Client: A tryptophan sits on a helix at the heart of this site, on a terminase from Bacillaceae. What does a nanobody need in order to fit around it?

The target is: MEMDDKKARAAQTRKLNKIRKDEHEKIVGLLKAIGTYSTSLTPLIETYLDAYVVYTVMYEEWRNDGFQATIMYINKAGHENEMKHPLAQQVADWNSKISKLLELLGLTPKLQKMVNGSTPKSTDKIQAFTQKWAKK

The starting nanobody is: QVQLQESGGGLVQAGGSLRLSCAASGSIISDNLNGWYRQAPGKQRELLASILNPLLTIYADSVKDRFTISRDNAKNTVYLQINSLKPEDTAVYYCNSFPLGGGSGSGSYWGQGTQVTVSS

Computed backbone of the complex, before any changes:
Amino acid sequence: MEMDDKKARAAQTRKLNKIRKDEHEKIVGLLKAIGTYSTSLTPLIETYLDAYVVYTVMYEEWRNDGFQATIMYINKAGHENEMKHPLAQQVADWNSKISKLLELLGLTPKLQKMVNGSTPKSTDKIQAFTQKWAKK
Amino acid sequence: QVQLQESGGGLVQAGGSLRLSCAASGSIISDNLNGWYRQAPGKQRELLASILNPLLTIYADSVKDRFTISRDNAKNTVYLQINSLKPEDTAVYYCNSFPLGGGSGSGSYWGQGTQVTVSS
């Protein structure tokens, strides 16, 4: 039991570190592609990456729970009740936070408009990135 | 295992303020996603605020300008300052701690709740 928990936590840590590293490379690559990368952006990039990891964890846990909009719980009186899924609420709020952080980094639909006037290939990369984050 | 104990609720007049505390024991919560929810009678439990670190906090729109989440890592405690209270803020307030490294489907920890009652 304790050994299984340690192994699972170590595997999760490696997964989250890889997710963070892969996203870091993508964000830096996008910023370089549009010519705005600077080491002065590091604090904002790090903040974005932390938010991205939180969002990814919450989203994956909600997906693993079947994307249920609600769950059942037993209140203090012992009655079974239905509540909005806590992870669904977190996912929505963190998605909004991520969108704001991407805007601050200049990686939003606003940037897509600017890039569309200049470089079609960069636009394709930005559109693909942006669509992964947008709800339909 | 993390055990969470809320305190600081009570009866307060409209326009008043309370500071809710969530003391954690059993393990350190500074690396967790920590949050506050509330549930009014007949309504679903709703997320109010979350904190990962001082640079990353989020709030529900309904409370954004009135509530402030914070964490004291030395005391292993999360706070919710609730100001300009209205009768519709009457609810049981719950703190929540979600270990990001846990990987389980519903690995969050909940406190037992503290009642906040706002009289008009």

Consultant: That is the target's Trp94, which meets the binder's Leu33, Leu56 and Ile58. Numbering runs sequentially along each chain, not by an antibody scheme. Every structure and change in binding here is computed rather than measured. Each trial edits the baseline, the best binder so far.

Client: Take threonine in place of Leu52, a CDR2 residue lying against the target's Asp50 and Val54.

Consultant: It ranks far lower, and no reliable pose emerges. Threonine is shorter and more polar, so it probably cannot cover Val54 as leucine does.

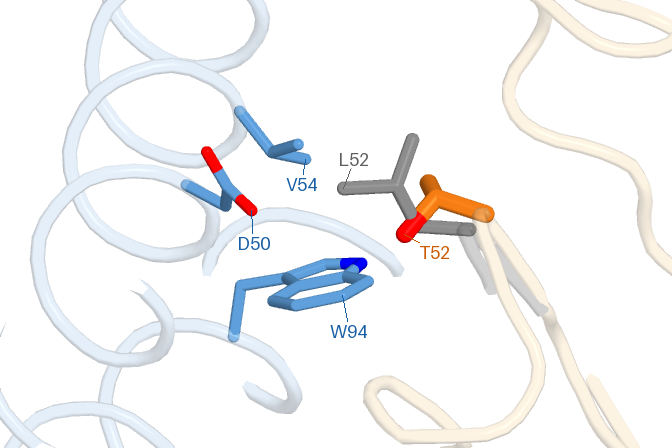
Threonine in place of Leu52, overlaid on the earlier pose, with the old side chain gray, the new orange, and target Asp50, Val54 and Trp94 blue. Dashes in these pictures mark polar contacts in a single prediction; the text counts only contacts that most of the models share.

Client: In CDR3, Phe98 rests on the target's Val57, Met58, Glu61 and Leu87. What about valine in its place?

Consultant: The design is much less likely to bind, by the model, and its placement is uncertain. Valine seems too small to span that largely hydrophobic patch.

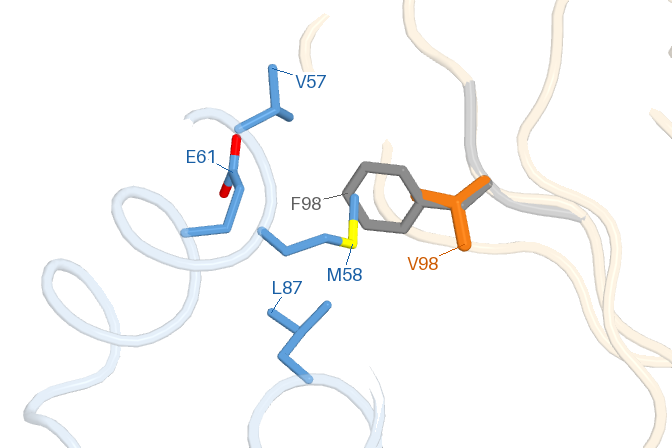
Valine in place of Phe98, overlaid on the earlier pose beside target Val57, Met58, Glu61 and Leu87.

Client: And alanine in place of Ser106, which grazes the target's Glu61 from CDR3?

Consultant: It ranks about level, so serine stays. Alanine finds no lasting partner, though the binder's Leu100 gains a backbone hydrogen bond to the target's Gln12. The serine hydroxyl apparently contributes little.

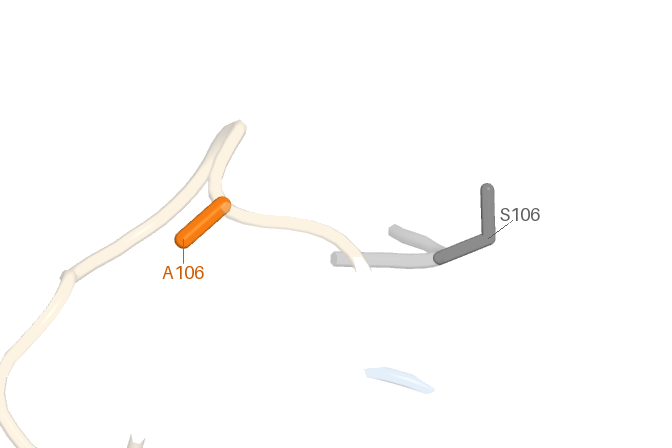
Alanine in place of Ser106, with the old binder overlaid on the new pose and no target residue near enough to draw.

Client: Consider threonine in place of Ile28 with serine in place of Ile58. Ile28, in CDR1, has no steady partner; Ile58, in CDR2, touches the target's Asp93, Trp94 and Lys97.

Consultant: The pair ranks lower, without a dependable pose. Lost hydrophobic cover on Trp94 is plausible, but neither edit is isolated.

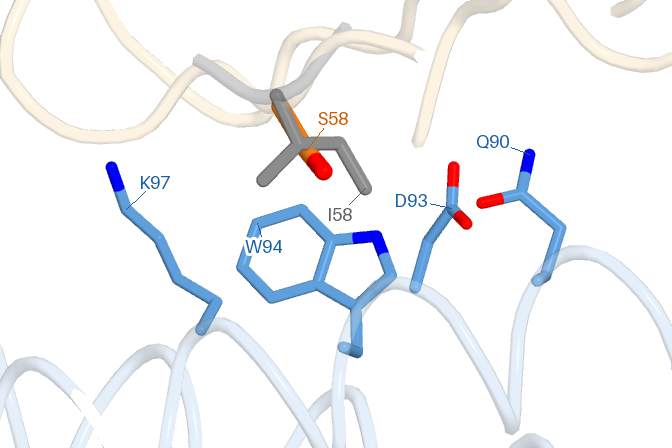
Serine in place of Ile58, with target Gln90, Asp93, Trp94 and Lys97.

Client: Ser50 in CDR2 hydrogen-bonds to the target's Gln90. How does arginine fare in its place?

Consultant: It ranks much lower, and the complex has no clear arrangement. A long, charged side chain probably cannot fit where serine does.

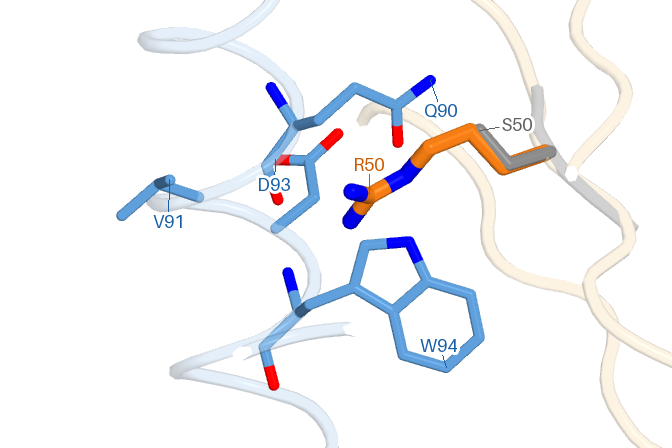
Arginine in place of Ser50, overlaid on the earlier pose near target Gln90, Val91, Asp93 and Trp94.

Client: What of arginine in place of Ser106 with tyrosine in place of Ser108? In CDR3, the former serine brushes the target's Glu61, and the latter touches nothing consistently.

Consultant: This ranks higher, and both edits enter the baseline. Tyr108 lies against the target's Leu87, while Arg106 only skims Glu61. The binder's Leu52 also reaches Trp94, and its Leu100 backbone bonds to Gln12. The ring may add useful hydrophobic contact, though the credit belongs to the pair.

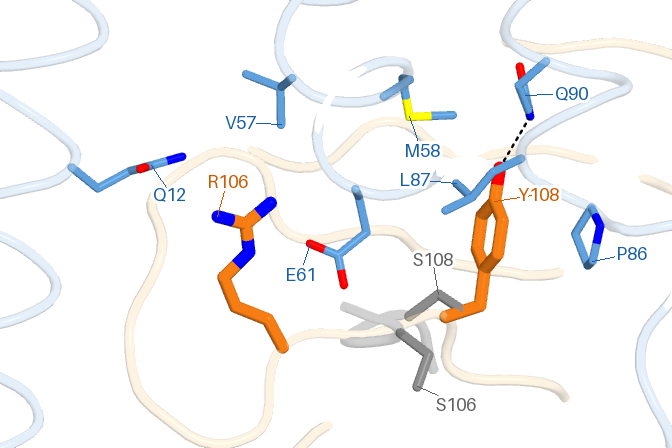
Arginine in place of Ser106 and tyrosine in place of Ser108, with target residues including Glu61, Pro86 and Leu87.

Client: Next is aspartate in place of Asn53, which grazes the target's Asp50 from CDR2, with histidine in place of Tyr108, on Leu87.

Consultant: Binding is less likely, by the model. His108 keeps the Leu87 contact, but Asp53 brings a negative charge close to Asp50, and the binder's Leu52 loses Trp94. Repulsion is a reasonable suspect, though the smaller ring could matter too.

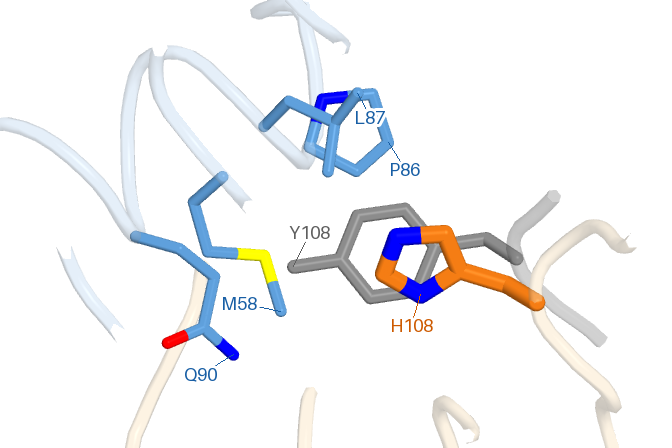
Histidine in place of Tyr108, with target Met58, Pro86, Leu87 and Gln90.

Client: Gly101 in CDR3 lightly meets the target's Arg9 and Gln12. What does glutamate do in its place?

Consultant: The design ranks lower. Glu101 touches and hydrogen-bonds to the target's Thr13, so the contacts don't explain the drop.

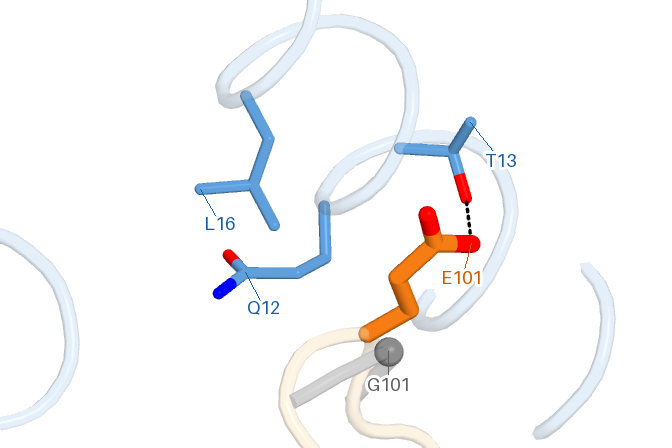
Glutamate in place of Gly101, with target Gln12, Thr13 and Leu16.

Client: And leucine in place of Ser50, the hydrogen-bond partner of the target's Gln90?

Consultant: That ranks far lower, with no trustworthy pose. Charged and nonpolar replacements both fare badly, suggesting that serine's small size, its hydroxyl, or both matter.

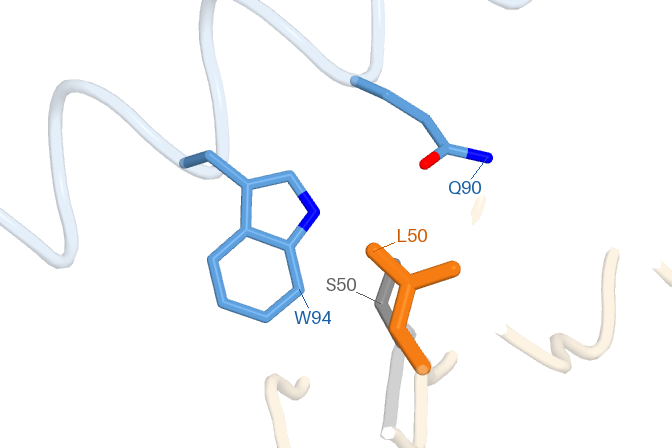
Leucine in place of Ser50, with target Gln90 and Trp94.

Client: In CDR2, Leu52 now contacts the target's Asp50, Val54 and Trp94, while Leu55 skims Thr47. Suppose arginine goes in place of Leu52 and isoleucine in place of Leu55?

Consultant: Together they rank lower. Arg52 keeps Val54 and Trp94 but loses Asp50, despite their opposite charges. Ile55 still skims Thr47, the binder's Leu56 loses it, and the binder's Thr57 gains a backbone hydrogen bond to Lys97. Perhaps arginine shifts the loop's fit, although its effect isn't isolated.

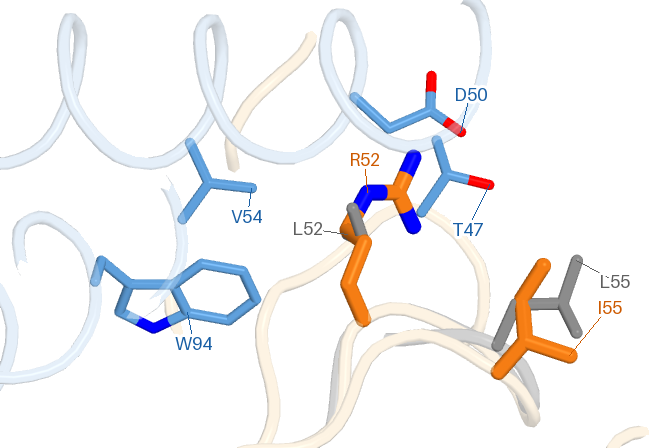
Arginine in place of Leu52 and isoleucine in place of Leu55, with target Thr47, Asp50, Val54 and Trp94.

Client: How about valine in place of Ile58, on the target's Asp93, Trp94 and Lys97, with glutamate in place of Gly102, which brushes Arg9 and Gln12 from CDR3?

Consultant: By the model, this is far less likely to bind, and no pose is convincing. Valine may leave a gap over Trp94, or the loop may need glycine's flexibility; the trial cannot separate them.

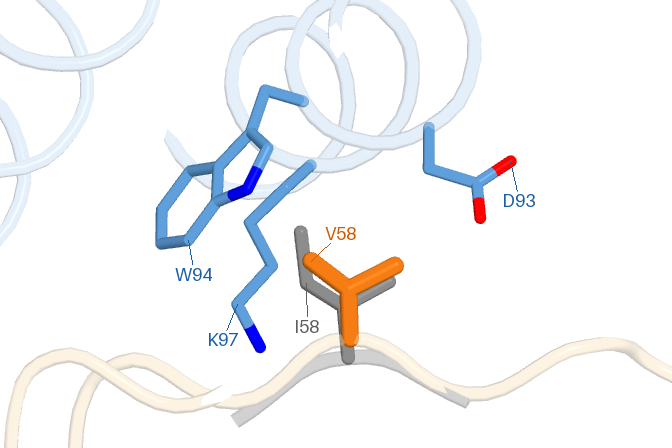
Valine in place of Ile58, overlaid on the earlier pose beside target Asp93, Trp94 and Lys97.

Client: What about tyrosine in place of Phe98, amid the target's Val57, Met58, Glu61 and Leu87?

Consultant: It ranks higher and becomes the baseline. The ring keeps those contacts and adds a hydrogen bond to Glu61. Tyrosine seems well suited to a hydrophobic patch with an acidic rim.

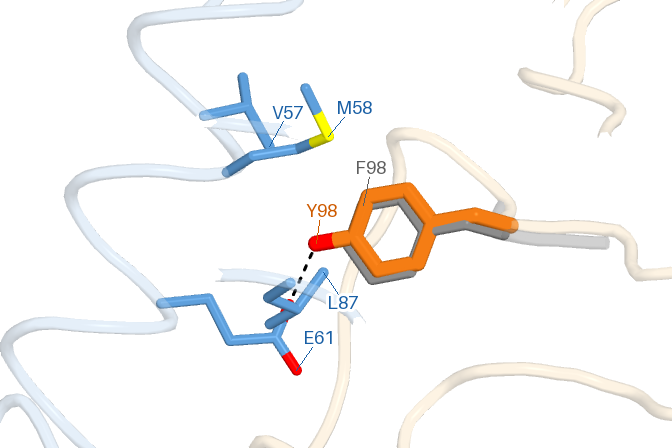
Tyrosine in place of Phe98, with target Val57, Met58, Glu61 and Leu87.

Client: And histidine in place of Ser104, a CDR3 residue with no regular target contact?

Consultant: The ranking hardly moves, and serine stays. Histidine finds no steady partner either, which probably explains it.

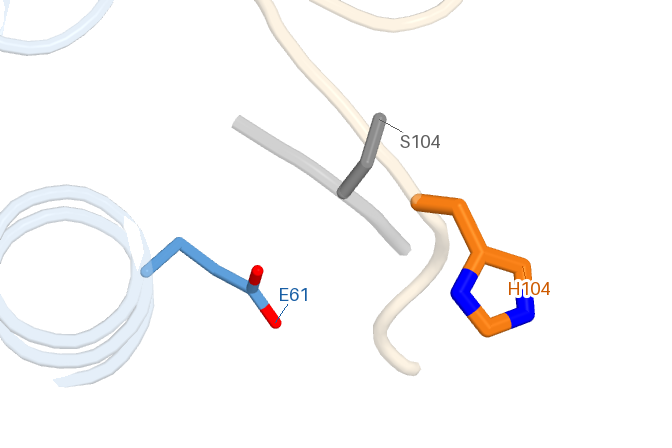
Histidine in place of Ser104, with target Glu61.

Client: Take proline in place of Ile58 with tryptophan in place of Tyr108. Ile58 covers the target's Asp93, Trp94 and Lys97; Tyr108 now rests on Pro86 and Leu87 and hydrogen-bonds to their backbone.

Consultant: The result ranks far lower. Pro58 retains only Trp94. Trp108 spreads onto the target's Met58 and Gln90 but lacks those hydrogen bonds. The binder's Gln44, Tyr98 and Leu100 lose Trp133, Leu87 and Val54, respectively. Proline's rigidity or tryptophan's bulk may disturb the wider fit.

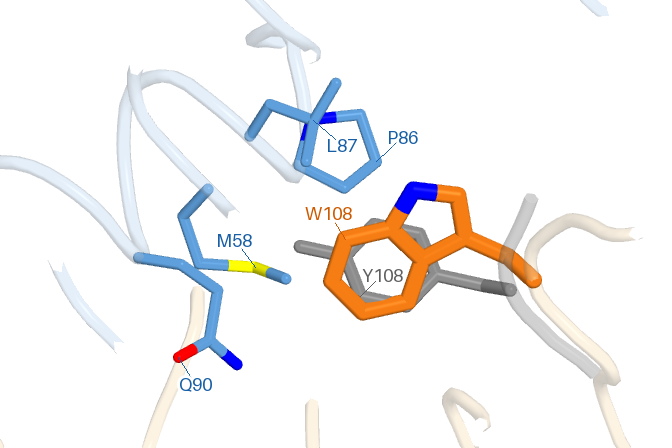
Tryptophan in place of Tyr108, with target Met58, Pro86, Leu87 and Gln90.

Client: Leu33 in CDR1 touches the target's Met58, Gln90 and Trp94, and Gly101 just reaches Gln12. What follows from valine in place of Leu33 with tyrosine in place of Gly101?

Consultant: The design is more likely to bind, by the model, and both edits carry forward. Val33 trades Gln90 for Val54. Tyr101 lies on the target's Thr13 and Leu16, with a backbone hydrogen bond to Arg9. Either edit could help by adding nonpolar contact.

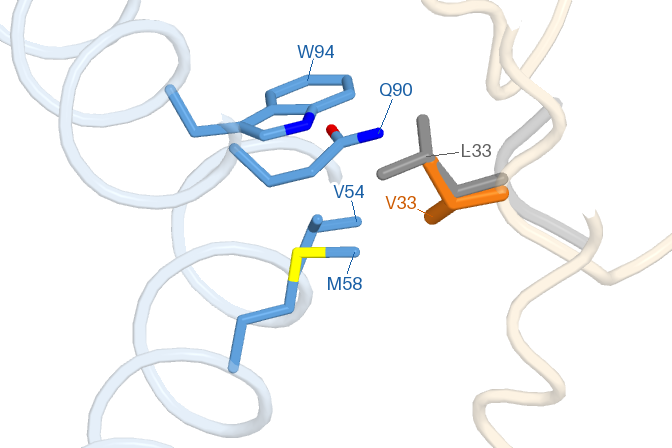
Valine in place of Leu33, with target Val54, Met58, Gln90 and Trp94.

Client: Consider tyrosine in place of Leu52 with tryptophan in place of Leu56, both in CDR2. Leu52 meets the target's Asp50, Val54 and Trp94; Leu56 meets Thr47, Asp50, Ala51, Trp94 and Lys97.

Consultant: They rank much lower. Trp56 reaches the target's Leu101 and hydrogen-bonds to the Thr47 backbone, but both rings lose Asp50, and the binder's Val33 loses Trp94. Their combined bulk probably spoils the close fit.

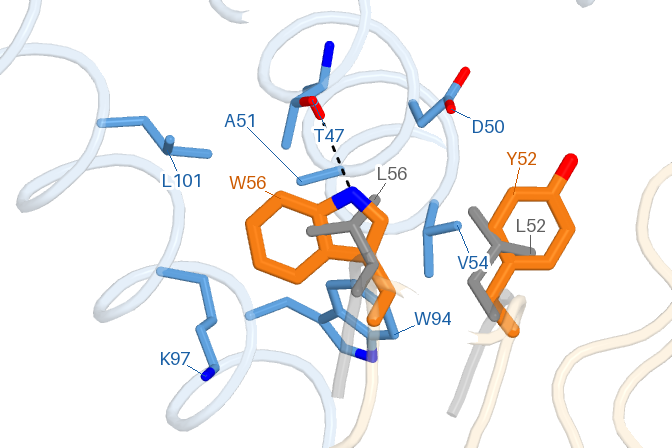
Tyrosine in place of Leu52 and tryptophan in place of Leu56, with target residues including Thr47, Asp50, Val54 and Trp94.

Client: What about arginine in place of Tyr101, which contacts the target's Arg9, Thr13 and Leu16?

Consultant: It ranks about the same, so tyrosine stays. Arg101 keeps Thr13 and Leu16 without the bond to Arg9. Reaching Leu16, which glutamate does not manage, may matter more than having a ring.

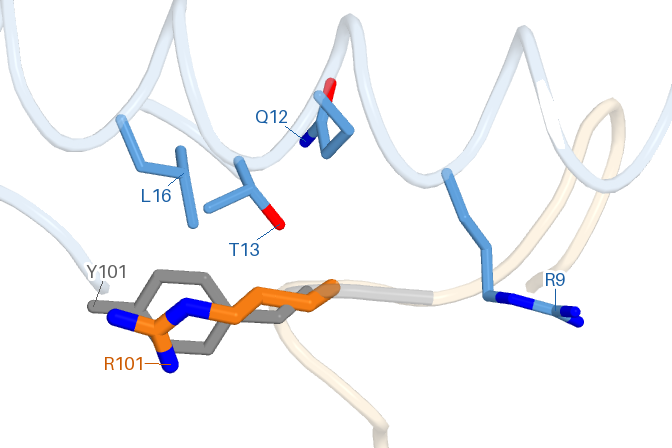
Arginine in place of Tyr101, with target Arg9, Gln12, Thr13 and Leu16.

Client: Which design comes out best overall?

Consultant: The one carrying Val33, Tyr98, Tyr101, Arg106 and Tyr108. It ranks far higher than the start, with a confidently predicted interface in which Arg106 forms a salt bridge with the target's Glu61.

Its sequence is: QVQLQESGGGLVQAGGSLRLSCAASGSIISDNVNGWYRQAPGKQRELLASILNPLLTIYADSVKDRFTISRDNAKNTVYLQINSLKPEDTAVYYCNSYPLYGGSGRGYYWGQGTQVTVSS

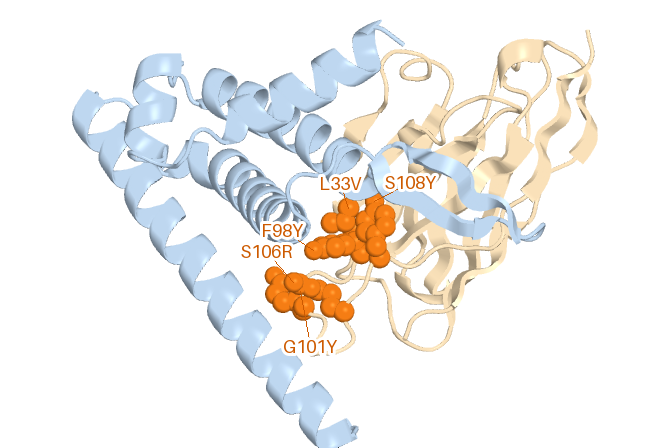
The whole final complex, with the target pale blue, the binder pale orange and side chains that differ from the start as orange spheres.

Client: So what does this target want from a binder?

Consultant: The predictions favor aliphatic side chains around the target's Trp94, supplied by Val33, Leu52, Leu56 and Ile58, and a small, polar Ser50 facing Gln90. In CDR3, they favor Tyr98 on the hydrophobic patch beside Glu61, Tyr108 against Pro86 and Leu87, and a long side chain at 101 reaching Thr13 and Leu16. The binder's unedited framework residues Tyr37, Gln44, Arg45, Leu47 and Trp110 hold the target's stretch from Glu82 to Asp93.

They disfavor enlarging binder position 50, shrinking 98, or putting threonine at 52. On the less certain evidence of paired edits, they also disfavor shortening Ile58, crowding 52 and 56 with rings, and placing an acid beside the target's Asp50.